# Fitting a minibinder to the charged and nonpolar surfaces of DacJ

The site on DacJ, a protein from Actinomycetes, posed a problem of mixed chemistry. Small nonpolar side chains and tyrosine rings lay among arginines and stretches of exposed backbone. A binder had to cover the greasy patches while offering a partner to any polar group it took away from water.

A script edited a 64-residue minibinder, building each candidate from the best design so far, the current lead. All structures and binding outcomes here were predicted by computation, and none was checked by experiment.

Target sequence: MTAGQLHLDVPEPPGSWVDEATFRAVMGALPSGVTVVTTLDPDGRPVGLTCSAACSVSQRPPLLLVCLNDRSRVLDAILRRGQFIVNVLRDRREATSAVFASRAEDRFAAVPWQPGRRTGVPWLLADTVAHAECEVAGTLHAGDHVIVVGGIVAGDAHPDRVGPLMYWRQRYGGWPVTDDAREIALTLAAEG

Starting binder: MTFHEFWNTPEGKQAAKEYLEVLEEAFASGDFDFYFFDLDFEDDDSPLSQAFNKLYKAFKQAQQ

At the start, the binder's first and third helices rested on the target surface from Arg92 to Ala110, while its second helix reached target Gln170, Arg171 and Tyr172. A long binder loop between the second and third helices ran past target Thr50 and Arg103.

## The long loop and its flanking helices

The first candidate combined p.Phe32Asn and p.Glu42Arg in the loop with p.Phe59Met in the third helix, and was expected to be a weaker binder than the start. Binder Asn32 stayed peripheral, and Arg42 kept the backbone hydrogen bond to target Arg103, but Met59 lost the ring's packing on target Ala110. Either that loss or the added positive charge near an arginine could have hurt.

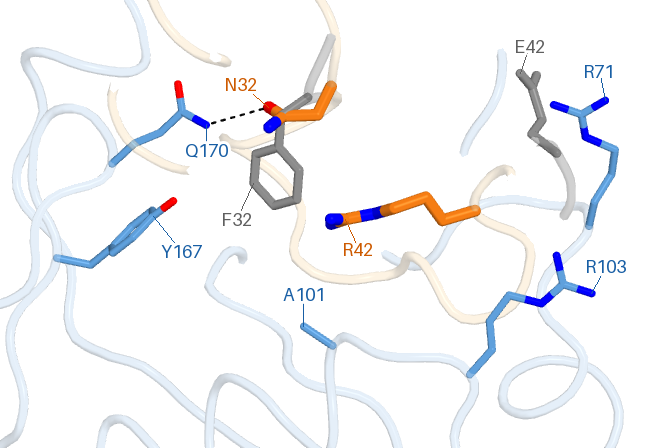
The edits p.Phe32Asn and p.Glu42Arg near target Gln170 and Arg103, with old side chains gray, new ones orange and target residues blue. These views use one predicted model apiece and draw its polar contacts as dashes; the text goes by what most predictions agree on, which may be fewer bonds.

With p.Leu23Phe and p.Phe27Asn in the second helix, plus p.Phe37Lys and p.Asp38Ile in the loop, expected affinity was about unchanged. Binder Lys37 gave up the ring's broad packing around target Thr50, Ala101 and Tyr167. In possible compensation, binder Phe23 and Asn27 engaged target Tyr167, Ile38 settled against target Leu49, and other loop phenylalanines found new contacts. The starting design remained the current lead.

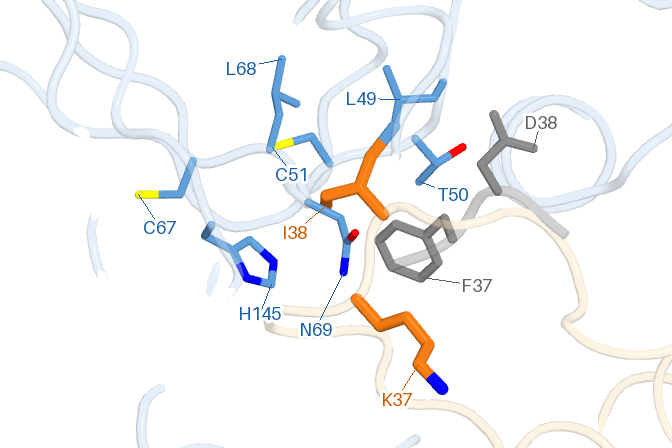
The edits p.Phe37Lys and p.Asp38Ile by target Leu49, Thr50 and Cys51, with the old binder laid onto the new pose.

Together, p.Leu23Val, p.Asp38His, p.Leu39Tyr and p.Lys60Thr were expected to reduce affinity. The binder's shorter Val23 no longer rested on target Tyr172, and its Tyr39 lost the backbone hydrogen bond to target Arg103. The other edited positions only grazed the target, before and after.

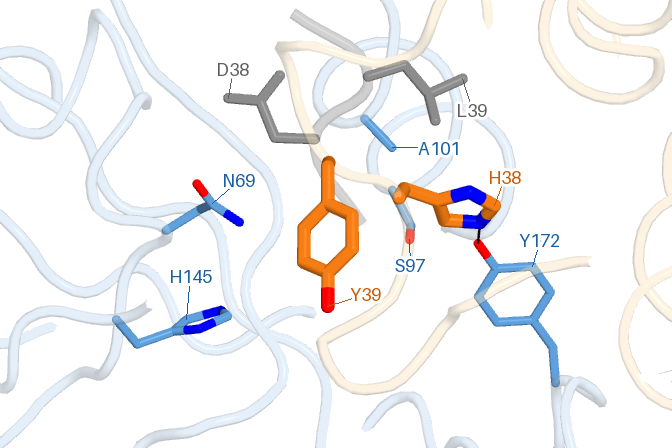
The edits p.Asp38His and p.Leu39Tyr near target Asn69 and Ala101, with the old binder superimposed on the new pose.

## Around the target's arginines

Next came p.His4Asp, p.Glu24Ala and p.Asp40Glu, a set expected to enhance affinity. In the binder's first helix, Asp4 replaced histidine's hydrogen bonds with a salt bridge to target Arg93. In the loop, where Asp40 had hardly made contact, Glu40 formed a salt bridge with target Arg107, lay against Arg103 and paired its backbone with that of Ala101. Glutamate's extra methylene plausibly supplied the reach. These gains apparently outweighed the salt bridge to target Arg171 that binder Ala24 could not make, and all three edits were carried forward.

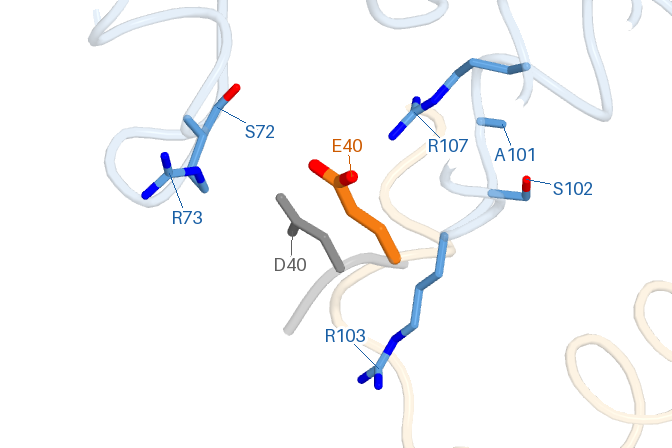
The edit p.Asp40Glu among target Arg73, Ala101, Arg103 and Arg107.

## The loop against the target's strands

The candidate carrying p.Phe27Val, p.Tyr35Asn, p.Phe36Asp and p.Phe41Leu was expected to be a stronger binder than the current lead. The rings at binder positions 35 and 36 had offered only packing. Now Asn35 made backbone hydrogen bonds with target Ser52 and Ala53, while Asp36 hydrogen-bonded to target His145 and the backbone of Asn69. Binder Leu41 lay against target Asn69 and Arg71, and Val27 kept contact with target Gln170.

Smaller polar side chains may have let the loop approach closely enough to pair with the target's backbone, though no single edit could be credited. This candidate became the current lead.

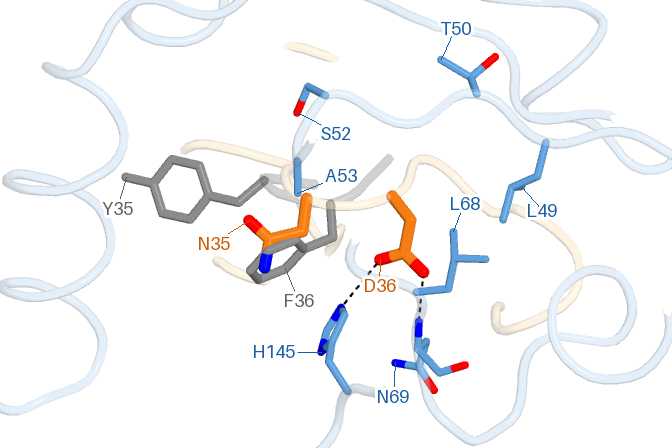
The edits p.Phe36Asp and p.Tyr35Asn beside target Ser52, Ala53, Asn69 and His145.

The edits p.Phe34His, p.Asp38Ala, p.Glu40Asp and p.Phe59Gly were expected to reduce affinity sharply. The binder could not be placed reliably, so only the old contacts offered clues. Its Phe34 had covered target Arg24 and Met27, its Asp38 had met target Leu49, and its Phe59 had rested on target Ala110. Binder Glu40 by then bridged target Arg73 and Arg107, which a shorter acid might not manage.

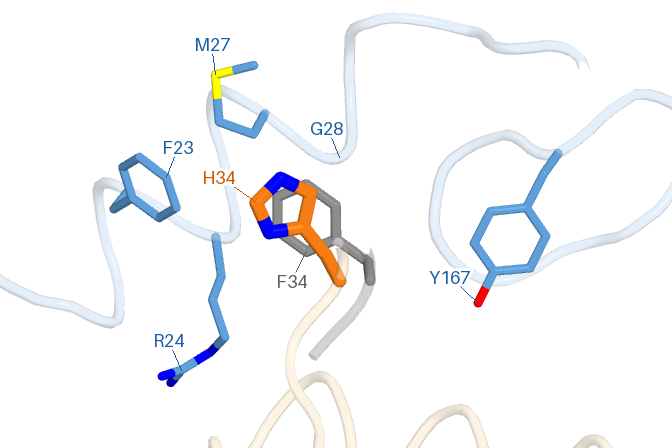
The edit p.Phe34His near target Arg24, Met27 and Tyr167.

Combining p.Leu23Met, p.Leu41Gly, p.Glu42Ala and p.Asp43Gly gave what was expected to be a weaker binder. Binder Met23 added contact with target Tyr167, but Gly41 lost the packing on target Asn69 and Arg71. The backbone bond from binder position 42 to target Arg103 also went, as did the salt bridge from binder Glu40 to target Arg107. The glycines may have left this stretch too flexible.

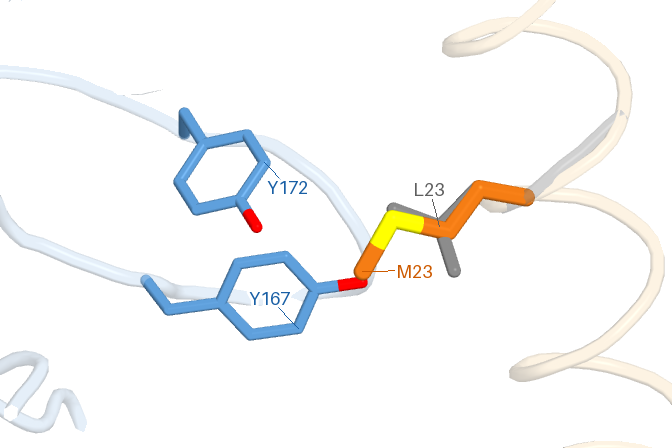
The edit p.Leu23Met beside target Tyr167 and Tyr172.

## Where the helices met the target

For p.Tyr19Thr, p.Glu40Asp, p.Phe52Gly and p.Lys60Arg, the expectation was a much weaker binder. No dependable bound structure emerged. Binder Tyr19 and Phe52, from the second and third helices, had both covered target Ala98, with Phe52 extending over Val99 and Ser102. Removing the rings probably stripped this patch and may have loosened the binder's fold. The other edits altered the binder's salt-bridge partners for target Arg73, Arg107 and Asp106.

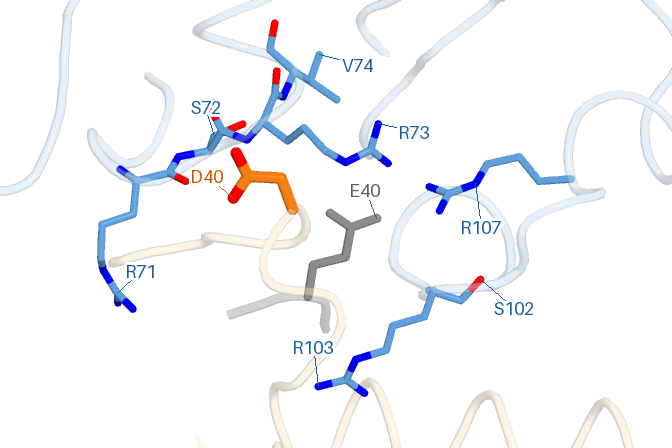
The edit p.Glu40Asp near target Arg73 and Arg107, with the variant laid onto the earlier design's pose.

The trio p.Tyr19Trp, p.Ala28Glu and p.Asp33Thr was expected to reduce affinity greatly. Binder Trp19 still touched target Ala98, and Glu28 kept alanine's contacts with target Arg24 and Gln170. The visible loss was the hydrogen bond from the binder's loop residue Asp33 to target His145, which did not readily explain so large a drop.

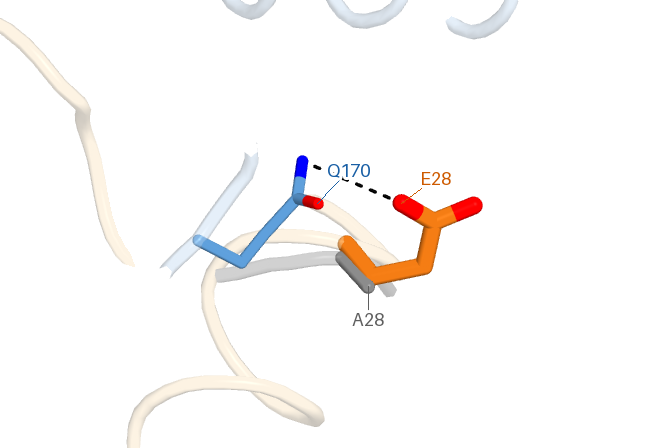
The edit p.Ala28Glu next to target Gln170.

A candidate with p.Leu20Val, p.Gly30Trp and p.Phe52Tyr was expected to bind far more weakly, and its position on the target was uncertain. Binder Leu20 had leaned on target Tyr172, while Gly30 had only brushed target Arg24. A bulky residue replacing a loop glycine, or a new hydroxyl near target Ala98 and Val99, could each have been disruptive.

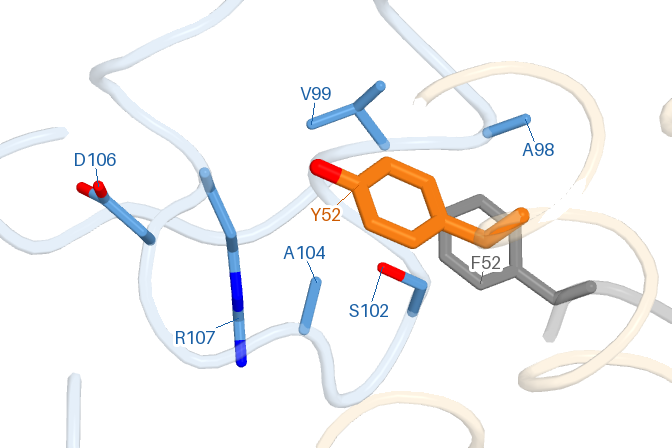
The edit p.Phe52Tyr by target Ala98, Val99 and Ser102.

## The loop from target His145 to Arg103

The loop edits p.Asn35Ala, p.Asp36Phe and p.Leu41Phe were expected to reduce affinity. Binder Phe36 lay against target Ala53, Cys67 and His145 but could not reproduce aspartate's hydrogen bonds. Binder Ala35 kept a backbone bond to target Ser52 while losing Ala53, and Phe41 left target Asn69 and Arg71. The link from binder Asp33 to target His145 vanished too, suggesting that added bulk was a poor substitute for the polar network.

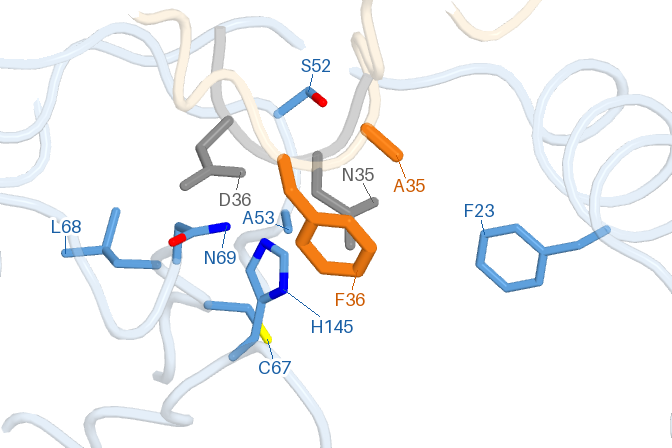
The edits p.Asp36Phe and p.Asn35Ala among target Ser52, Ala53, Cys67 and His145.

With p.Asp4Lys, p.Asp36Trp, p.Leu39Tyr and p.Asp43Thr, a far weaker binder was expected. Binder Lys4 put a positive charge beside target Arg93, where a salt bridge had been, and Trp36 found no stable contact. Nearby loop residues lost their own contacts with target His145, Ser52 and Ala53. Binder Tyr39 gained packing and a hydrogen bond to target Arg107, evidently too little to compensate.

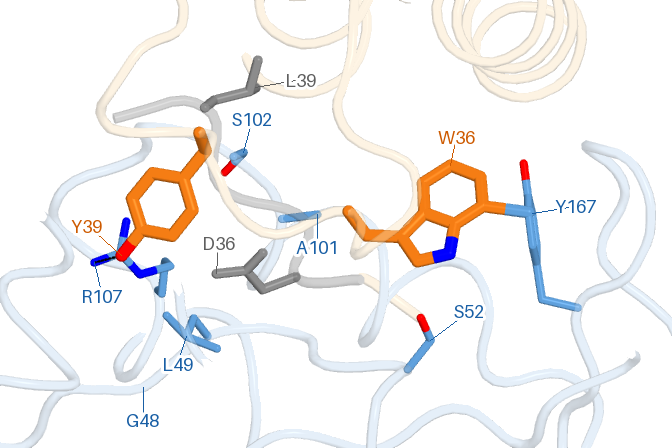
The edits p.Asp36Trp and p.Leu39Tyr with target Leu49, Ser52, Ala101 and Arg107.

The set p.Val27Leu, p.Leu39His, p.Glu40Lys and p.Phe52Gly was expected to reduce affinity severely, and it yielded no trustworthy pose. Binder Leu39 had made backbone bonds to target Ala101 and Arg103. A lysine at binder position 40 would presumably be repelled by target Arg73 and Arg107, but the simultaneous loss of the binder's Phe52 ring was an equally plausible cause.

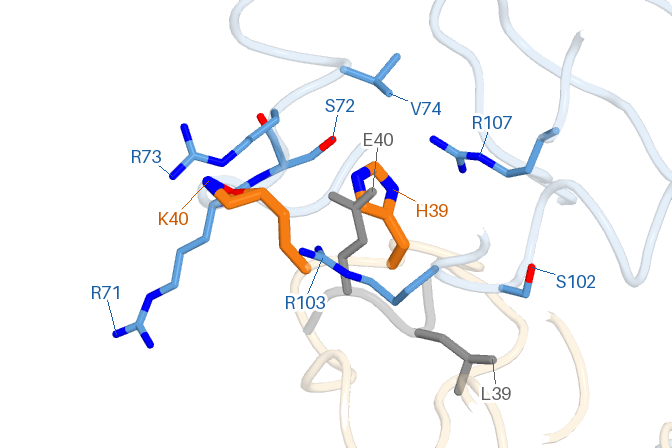
The edits p.Glu40Lys and p.Leu39His near target Arg73, Arg103 and Arg107.

Another candidate joined p.Leu20Val, p.Ala28Val, p.Asp36Val and p.Tyr56Pro, and was expected to be a much weaker binder. Its bound arrangement was unresolved. Valine lacked the hydrogen-bonding side chain of binder Asp36, and proline removed a tyrosine that had covered target Val99 and Ala104 and bonded to Asp106. Proline may also have distorted the third helix.

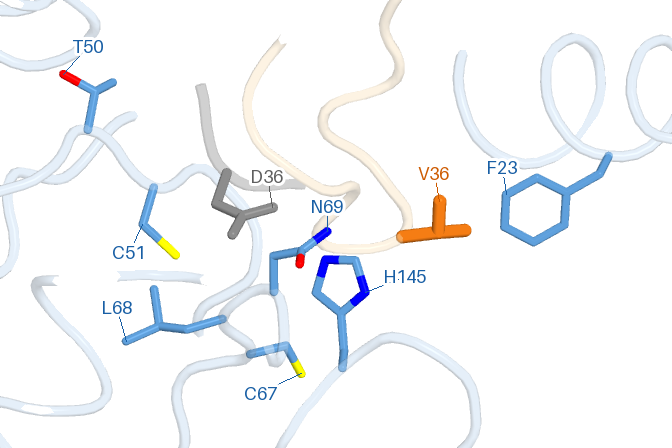
The edit p.Asp36Val by target Leu68, Asn69 and His145, with the variant superimposed on the earlier design's pose.

## The loop's ends and target Tyr167

Introducing p.Val27Tyr, p.Phe34Leu and p.Asp36Tyr was expected to reduce affinity by a wide margin. Binder Tyr36 abandoned target Asn69 and His145 for target Phe23, while position 34 shifted from target Arg24 and Met27 to Thr50, Tyr167 and Tyr172. Binder Tyr27 still met target Gln170, but its helix neighbours Leu23 and Ala28 lost their contacts, suggesting that the disturbance had spread.

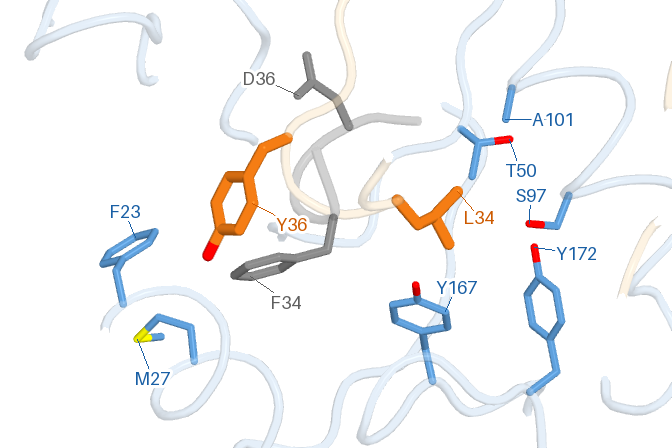
The edits p.Phe34Leu and p.Asp36Tyr among target Phe23, Thr50, Tyr167 and Tyr172.

Introducing p.Ala15Leu, p.Phe34Gln, p.Glu42Val and p.Asp44Pro produced what was expected to be a stronger binder. Binder Gln34 kept the backbone bond to target Ser52 and moved from target Arg24 and Met27 onto Tyr167. Around target Arg103, binder Val42 preserved a backbone bond, Glu40 gained one, and Pro44 exchanged a salt bridge for packing.

Proline may have stiffened the loop. Leu15, in the binder's second helix, made no lasting target contact, so any contribution was presumably indirect. All four edits passed into the current lead.

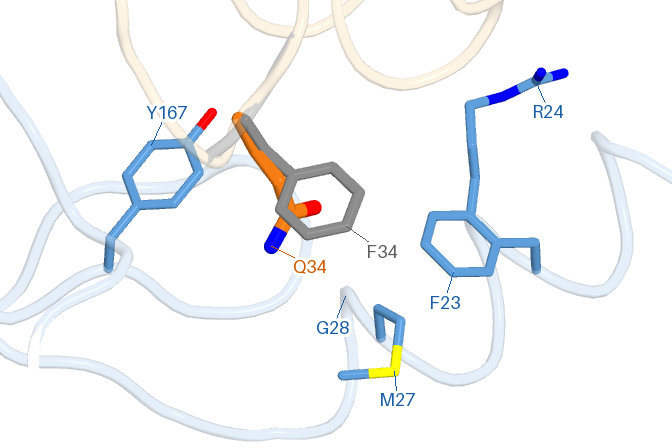
The edit p.Phe34Gln near target Arg24, Met27 and Tyr167.

## The target surface from Arg93 to Ser102

The edits p.Asp4Pro, p.Ala24Leu, p.Ser29Glu and p.Asp36Gly were expected to reduce affinity steeply. Binder Pro4 and Leu24 both added packing, but the salt bridge to target Arg93 disappeared. Binder Glu29 lost the backbone bond to target Arg24, and Gly36 lost the hydrogen bonds to target Asn69 and His145. Extra nonpolar contact again seemed unable to replace matched polar partners.

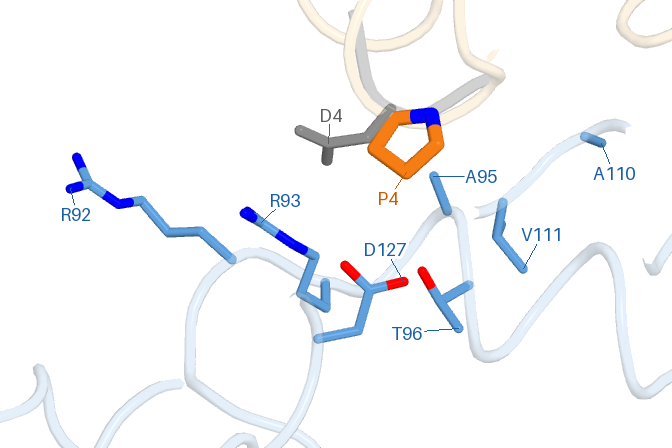
The edit p.Asp4Pro beside target Arg93, Ala95 and Val111.

A candidate bearing p.Asp38Gly, p.Leu41Met and p.Phe52Met was expected to be a weaker binder. Binder Met41 retained leucine's contacts, but Met52 no longer covered target Val99, and Gly38 kept only a glancing contact with target Leu49. Binder Phe37 lost its backbone pairing with target Thr50, and Asp36 its packing on target Leu68 and Asn69, consistent with a loop loosened by glycine.

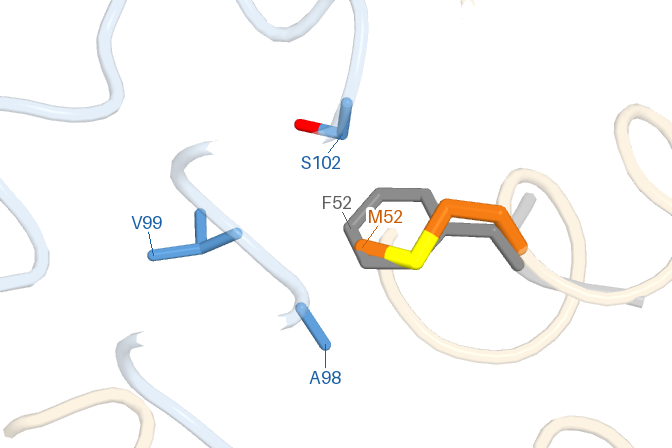
The edit p.Phe52Met with target Ala98, Val99 and Ser102.

## What DacJ asked of a binder

The best design overall was the lead formed by adding p.Ala15Leu, p.Phe34Gln, p.Glu42Val and p.Asp44Pro. It also inherited p.His4Asp, p.Glu24Ala, p.Asp40Glu, p.Phe27Val, p.Tyr35Asn, p.Phe36Asp and p.Phe41Leu. It had a confidently predicted interface and was expected to be a far stronger binder than the start.

Final binder: MTFDEFWNTPEGKQLAKEYLEVLAEAVASGDFDQNDFDLELVDPDSPLSQAFNKLYKAFKQAQQ

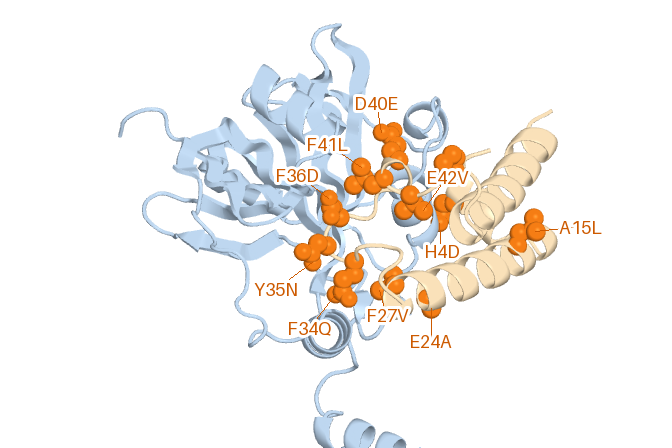
The whole final complex, with the target pale blue, the binder pale orange and side chains that differ from the start as orange spheres.

On the helices, the predictions favored large nonpolar side chains. Binder Phe3, Trp7, Tyr19, Phe52, Tyr56 and Phe59 covered the target around Ala95, Ala98, Val99 and Ala110, while binder Leu20 and Leu23 met target Tyr172. Every candidate that replaced Phe52 fared worse, whereas Phe3 and Trp7 were never varied.

In the loop, they favored compact polar residues at binder positions 33, 35 and 36, especially an aspartate at 36 facing target Asn69 and His145. Leucines suited positions 39 and 41, along a backbone able to pair with target Thr50, Ser52, Ala53 and Ala101. Acids were preferred at binder position 4, opposite target Arg93, and at 40, where glutamate reached target Arg73 and Arg107. The salt bridges from binder positions 24 and 44 appeared dispensable.

Because edits always came in groups, each of these preferences remained an inference. Taken together, the predictions argued against positive charges facing the target's arginines, nonpolar or aromatic residues at binder position 36, new glycines in the loop, and glycine or proline in place of the third helix's rings.